# A nanobody interface on a glucitol/sorbitol-specific IIA component

A methionine on a helix of the target lies among leucine, tyrosine, isoleucine and alanine side chains of the starting nanobody. The target is the glucitol/sorbitol-specific IIA component of a phosphotransferase system (PTS) from Negativicutes. All structures and binding effects here are computed, and none has been tested experimentally.

Target sequence: MIIVKYRVAFTAIGDFALQLLQTRGSLIIFDKDVPYAYENMVLSHTKGDLKEDVAPGDTVLIAEREYTVARVGADANKNLRTHGHATLLFAESDDSEELRPGEILLTGARFPRIMVGDLLEIF

Starting nanobody: QLQLVESGGGLVQAGGSLRLSCTASGSTFLMGWFRQGPGKEREFVAYIIVDYGSTMYADSVKGRFTISRDNAKNTLYLQMNSLKSEDTAVYYCAASRPRSAEFEVWGKGTRVTVSS

In silico complex, binder last:
Amino acid sequence: MIIVKYRVAFTAIGDFALQLLQTRGSLIIFDKDVPYAYENMVLSHTKGDLKEDVAPGDTVLIAEREYTVARVGADANKNLRTHGHATLLFAESDDSEELRPGEILLTGARFPRIMVGDLLEIF
Amino acid sequence: QLQLVESGGGLVQAGGSLRLSCTASGSTFLMGWFRQGPGKEREFVAYIIVDYGSTMYADSVKGRFTISRDNAKNTLYLQMNSLKSEDTAVYYCAASRPRSAEFEVWGKGTRVTVSS
Repeated sequence: MIIVKYRVAFTAIGDFALQLLQTRGSLIIFDKDVPYAYENMVLSHTKGDLKEDVAPGDTVLIAEREYTVARVGADANKNLRTHGHATLLFAESDDSEELRPGEILLTGARFPRIMVGDLLEIF
Repeated sequence: QLQLVESGGGLVQAGGSLRLSCTASGSTFLMGWFRQGPGKEREFVAYIIVDYGSTMYADSVKGRFTISRDNAKNTLYLQMNSLKSEDTAVYYCAASRPRSAEFEVWGKGTRVTVSS
């Protein structure tokens, strides 16, 4: 039985959020309590309920594209539970770069193509 | 080891102008200005996206302040016009590292005092 740890829908795309993805390989996600300075930088999503901690080896589906969690920052699970907040980093393989506490490193072949209404799911 | 060094603060009369500078020692994605007035919490002023030149301003400074960047010098500017006494603050340069849009690197600040 596959248990869905987290399932949310994107509700807004900050004016510069997809530029950050395309040029720097990062997405910042938040539910409704986005700090003012970051409103244009983030993807907003519906409030979710994280059933279990995100862990290395988990599958993340973003707009139906599949990614694998390689590493999870020390605060990422807490931040997901409190504000739906995470910084998702996309790489083709696990690198040796330092991971900041709010970051989740994902491996996969391509960046997701995201539109309002698309789902983010974690198994 | 990204470092930010501000300069250009000082005393200016209301209605006057001042230009702040901030030089970054390394690569960034966002650069911006925050300020903290006496007895107040630090507040957002403006940012620029380094690669694209796109900008955002707090409502309180729109039309009076202009953020810009000289890519060759890795230097951020804040042109402040039509200054008011409520603009009195310590102004902080802030930046994100290349993979982040969070302001995690901060300068020591430069003081701006607007006299009436």

Numbering is sequential along each chain and follows no antibody scheme. Each candidate is built on, and compared with, the baseline: the best design up to that point.

## Around target Met41

The first candidate combines Leu30→Trp and Tyr47→Trp. Both original binder residues touch target Met41, and Tyr47 also meets target Phe16. With the tryptophans in place, the target is predicted to be engaged about as well as by the baseline, which stays unchanged. Both rings keep these contacts, while Trp30 reaches target Tyr38 and Trp47 hydrogen-bonds to the backbone of target Ala37. Binder Thr28 loses its backbone hydrogen bond to target Arg24, so gains and losses may cancel.

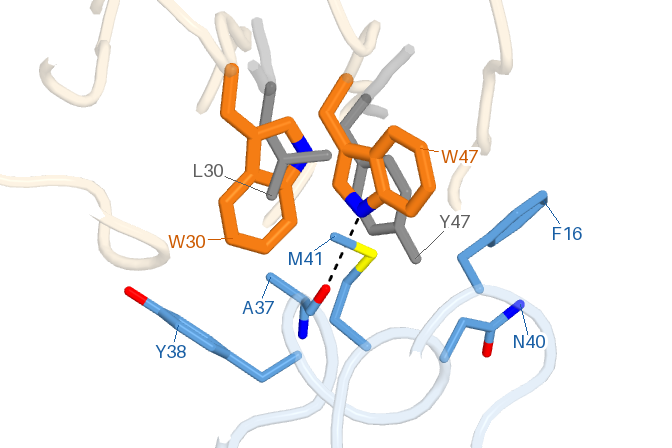
Leu30→Trp and Tyr47→Trp, with old side chains in gray, new ones in orange, and target residues including Phe16, Ala37, Tyr38 and Met41 in blue. Only one of the repeated predictions is pictured each time, with dashes for its possible hydrogen bonds; the text counts only contacts that most of the models share.

Ala101→Leu enlarges a small binder residue that rests against target Met41. The prediction is reduced binding. No reliable pose emerges, so the new contacts are unknown, but leucine may need more room than this spot offers.

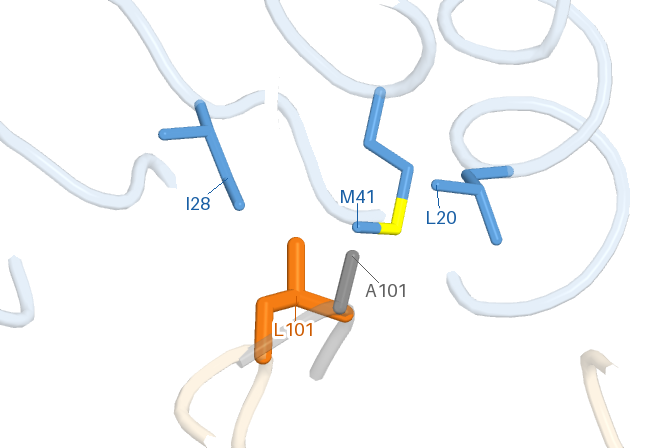
Ala101→Leu beside target Leu20, Ile28 and Met41.

Ala101→Ile changes the same Met41 contact and comes with Phe103→Tyr, where the binder meets target Tyr38 through packing and a backbone hydrogen bond. The interface is likely worse than the baseline's. Its geometry is uncertain, and although crowding at position 101 would again fit, either substitution could be responsible.

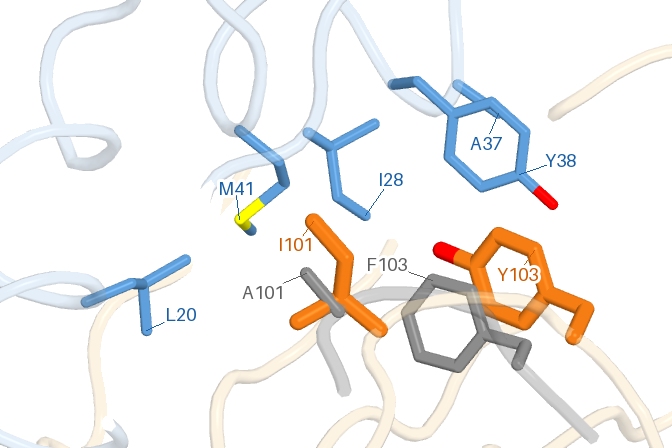
Ala101→Ile and Phe103→Tyr with target Leu20, Ile28, Ala37, Tyr38 and Met41.

## The target helix from Phe16 to Arg24

Asp51→Tyr replaces a binder carboxylate that forms a salt bridge with target Arg24. With tyrosine there, the modelled nanobody engages the target less well than the baseline does. It cannot be placed with confidence, but a neutral ring cannot preserve the charge pairing, which plausibly explains the decline.

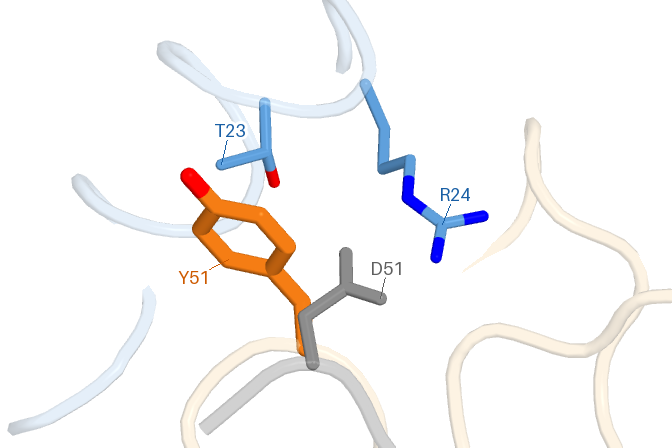
Asp51→Tyr laid onto the earlier design's pose, near target Thr23 and Arg24.

Ser54→Arg puts a long, charged side chain where the binder's serine touches target Phe16. This is predicted to reduce binding. The pose is unresolved, leaving no contacts to explain the result.

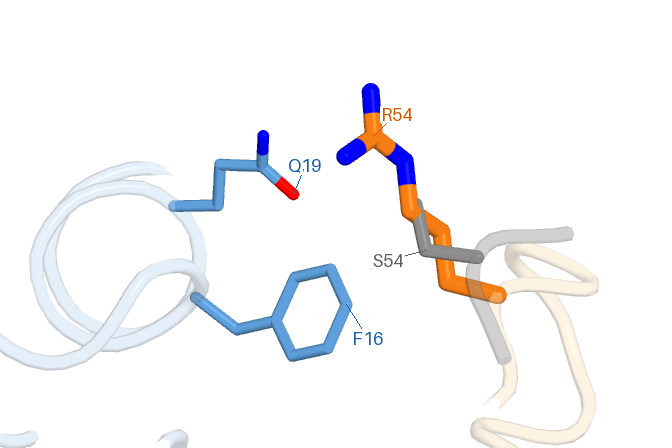
Ser54→Arg next to target Phe16 and Gln19.

The next candidate pairs Tyr52→Asp with Glu102→Leu. Binder Tyr52 lies against target Gln19 and Thr23, while binder Glu102 touches target Tyr38 and hydrogen-bonds to His85. The interface is likely better than the baseline's, and both substitutions are carried forward.

Asp52 hydrogen-bonds to target Gln19, and Leu102 settles against target Ile28 and Tyr38, although binder Arg99 loses a salt bridge to target Asp95. Leucine may suit this largely nonpolar patch better than a carboxylate, which is costly to remove from water, but the two substitutions' effects cannot be separated.

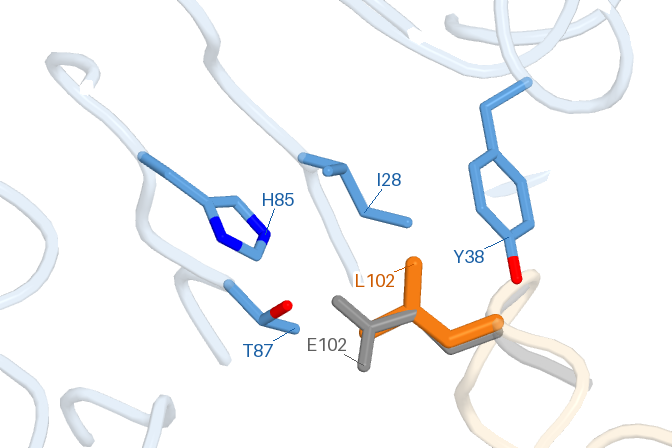
Glu102→Leu among target Ile28, Tyr38, His85 and Thr87.

Ile49→His alters a binder residue in contact with target Phe16 and Met41. With histidine in place, predicted engagement falls far below the baseline's. No dependable pose is found. A polar imidazole is probably a poor replacement for a branched hydrocarbon beside these hydrophobic residues.

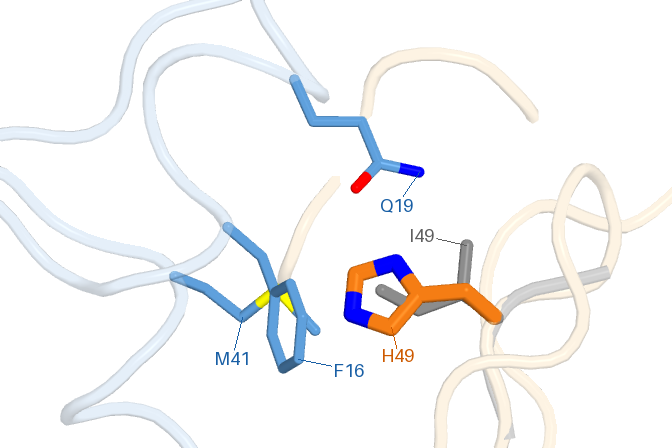
Ile49→His laid onto the earlier design's pose, with target Phe16, Gln19 and Met41.

## Target Arg100, Tyr38 and Leu20

Arg97→Tyr replaces a binder arginine that lies against target Arg100, bringing like charges close together. The substitution is predicted to enhance binding and joins the baseline. Tyr97 both touches Arg100 and hydrogen-bonds to it. Relief of charge repulsion is a likely reason, apparently outweighing the loss of hydrogen bonds from binder Arg99 to the target backbone at Arg24, Gly25 and Phe90.

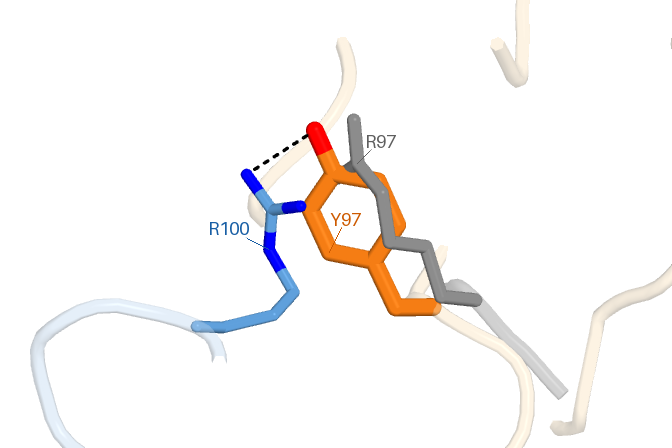
Arg97→Tyr beside target Arg100.

Met56→Tyr and Leu102→Phe come together. Binder Met56 only grazes target Tyr36 and Asn40, whereas Leu102 contacts target Ile28, Tyr38 and His85. The resulting interface is likely worse than the baseline's. Tyr56 hydrogen-bonds to target Tyr36, and Phe102 additionally reaches target Phe30 and Val42, but binder Phe34 leaves target Ala37. The larger side chains may shift how the nanobody sits, though this pair does not reveal which is responsible.

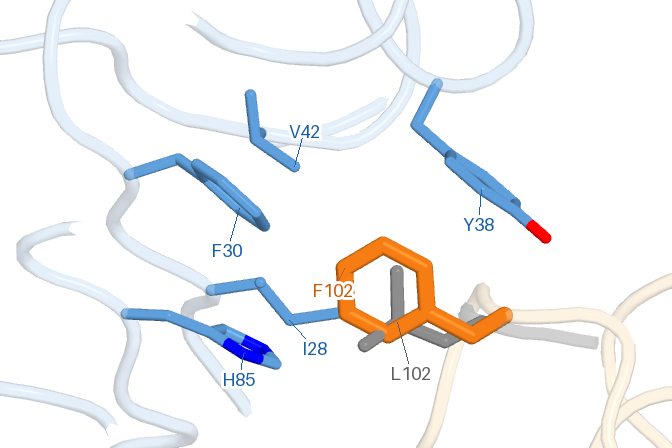
Leu102→Phe among target Ile28, Phe30, Tyr38, Val42 and His85.

Phe29→His changes the binder ring that lies on target Leu20 and Arg24, while Tyr97→Asn changes the partner of target Arg100. With both in place, the target is expected to be engaged far less well than by the baseline. The binding geometry is uncertain. Each substitution trades a large ring for a smaller, more polar group, so packing may suffer at either site.

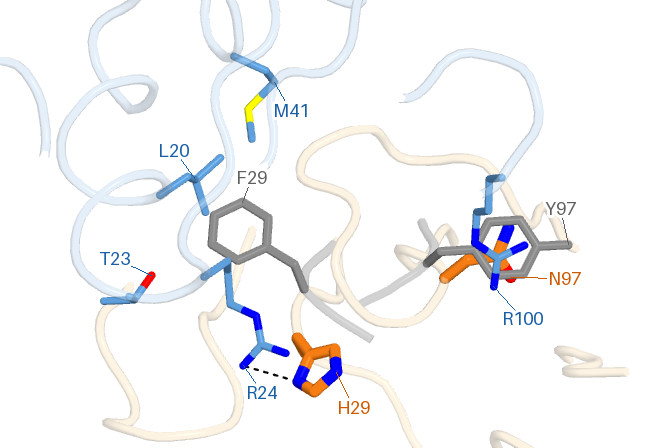
Phe29→His and Tyr97→Asn with target residues including Leu20, Arg24 and Arg100.

Phe29→Leu alone makes the binder's contact with target Leu20 and Arg24 aliphatic. The prediction is weaker binding. Leu29 keeps both partners, but binder Tyr47 loses target Phe16, binder Ile49 loses target Met41, and binder Asp51 loses a hydrogen bond to target Thr23. Binder Arg99 gains a salt bridge to target Glu103 and a hydrogen bond to the backbone of target Glu98. The phenyl ring may therefore help seat the wider interface.

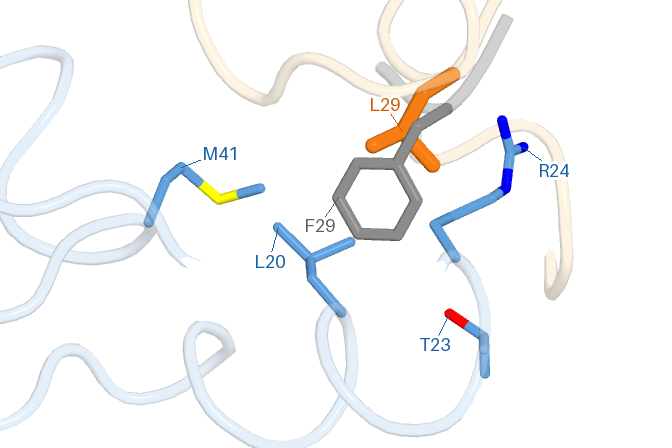
Phe29→Leu near target Leu20, Thr23, Arg24 and Met41.

Tyr97→Pro and Phe103→Tyr alter the binder rings that meet target Arg100 and Tyr38, respectively. This interface is likely far worse than the baseline's. Pro97 still touches Arg100 but makes no hydrogen bond to it, Tyr103 adds contact with target Ala37, and binder Arg99 pairs with target Glu103. Proline may constrain the loop unfavorably, or the added hydroxyl may be poorly accommodated, and the contacts do not settle which.

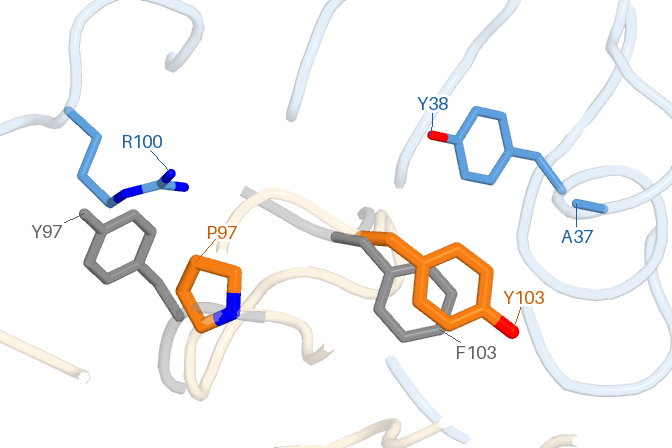
Tyr97→Pro and Phe103→Tyr with target Ala37, Tyr38 and Arg100.

Leu30→Val shortens a binder side chain on target Met41, and Tyr97→Phe removes the hydroxyl from the residue hydrogen-bonded to target Arg100. With this pair in place, predicted engagement is far better than the baseline's, and both are carried forward.

Val30 still touches Met41 and Phe97 still lies against Arg100. The hydrogen bond to Arg100 disappears, as does the one between binder Asp52 and target Gln19. These contacts do not explain so large a gain, and neither substitution can be credited alone, but a hydrogen bond from position 97 appears dispensable.

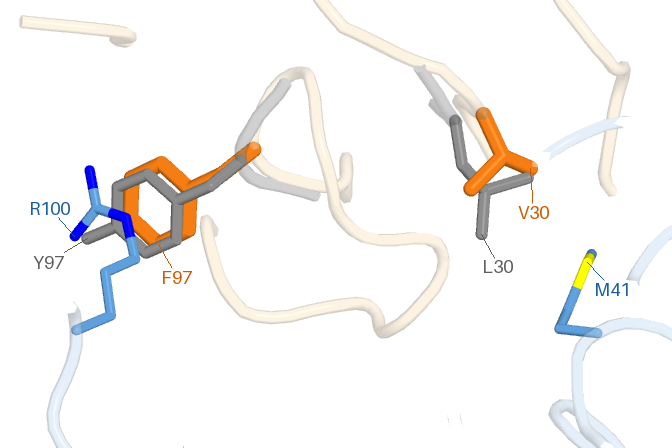
Leu30→Val and Tyr97→Phe with target Met41 and Arg100.

## The target strands and neighboring contacts

Arg99→Val is paired with Leu102→Val. Binder Arg99 touches target Leu89 and makes a backbone hydrogen bond to target Ser26, while Leu102 rests on target Ile28 and Tyr38. The pair is predicted to reduce binding sharply. No trustworthy pose results. The short, β-branched valines may fail to reach these partners or may change the shape of the loop.

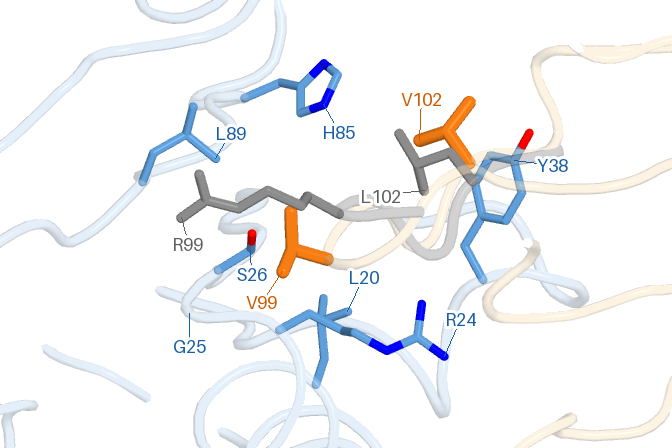
Arg99→Val and Leu102→Val laid onto the earlier design's pose, with target residues including Ser26, Tyr38, His85 and Leu89.

Phe29→Glu and Phe97→Met replace the binder rings that lie on target Leu20 and Arg24 and on target Arg100, respectively. The interface is likely far worse than the baseline's, and its arrangement cannot be established. Glutamate could in principle pair with Arg24, but a charge beside Leu20, or the loss of either ring, may cost more than that would return.

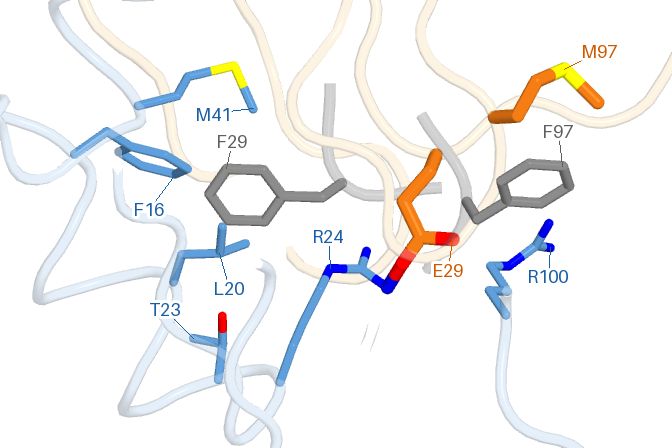
Phe29→Glu and Phe97→Met with target residues including Leu20, Arg24 and Arg100.

Leu102→Phe, now on its own, enlarges the binder residue on target Ile28 and Tyr38. With phenylalanine there, modelled engagement is worse than the baseline's. The ring adds target Phe30, Val42 and His85 to its contacts, and binder Asp51 gains packing against target Thr23. However, binder Val30 loses target Met41, and binder Phe34 again loses target Ala37. Extra bulk here seems to gain local contact at the expense of the fit elsewhere.

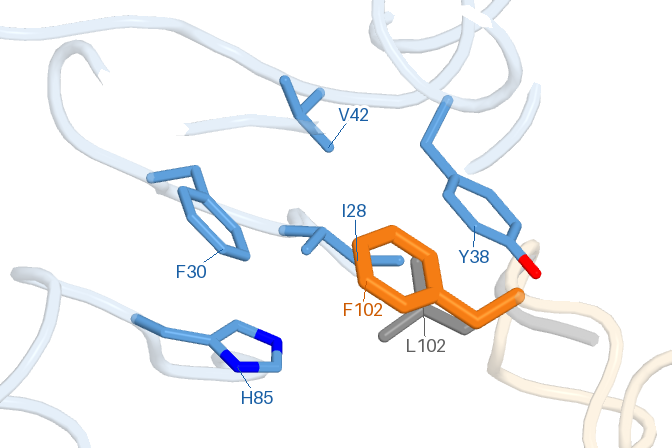
Leu102→Phe surrounded by target Ile28, Phe30, Tyr38, Val42 and His85.

## The whole interface

The best design overall differs from the start by Leu30→Val, Tyr52→Asp, Arg97→Phe and Glu102→Leu. It is predicted to bind far better than the starting nanobody, and its interface is modelled with confidence.

Final nanobody: QLQLVESGGGLVQAGGSLRLSCTASGSTFVMGWFRQGPGKEREFVAYIIVDDGSTMYADSVKGRFTISRDNAKNTLYLQMNSLKSEDTAVYYCAASFPRSALFEVWGKGTRVTVSS

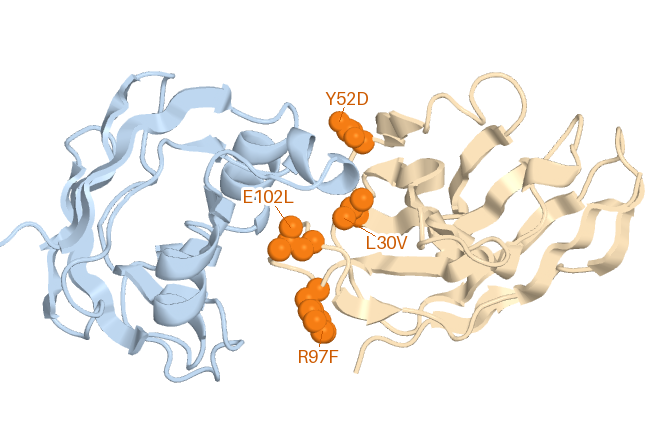
The final complex, with the target in pale blue, the binder in pale orange, and side chains that differ from the start as orange spheres.

The predictions favor a closely fitted, mostly nonpolar surface around target Met41, supplied by binder Val30, Tyr47, Ile49 and a small Ala101, with Tyr47 and Ile49 also covering target Phe16. They favor phenylalanine at binder position 29 against target Leu20 and Arg24, aspartate at 51 to pair with Arg24, and an uncharged aromatic ring at 97 against target Arg100. A medium-sized leucine at binder position 102 suits target Ile28 and Tyr38. The best design also keeps binder Phe34, Phe44 and Phe103 along target Tyr36 to Tyr38, and backbone hydrogen bonds to target Arg24, Ser26 and Tyr38.

In the binder, the predictions disfavor added bulk at 101, a phenyl ring at 102, leucine at 29, histidine at 49, tyrosine at 51, and arginine at 54 or 97. Polar residues at 29, tyrosine at 103 and valines at 99 and 102 are also suspect, though they appear only in paired substitutions. Overall, they favor side chains that preserve the seating of the whole interface over those that simply touch more of the target.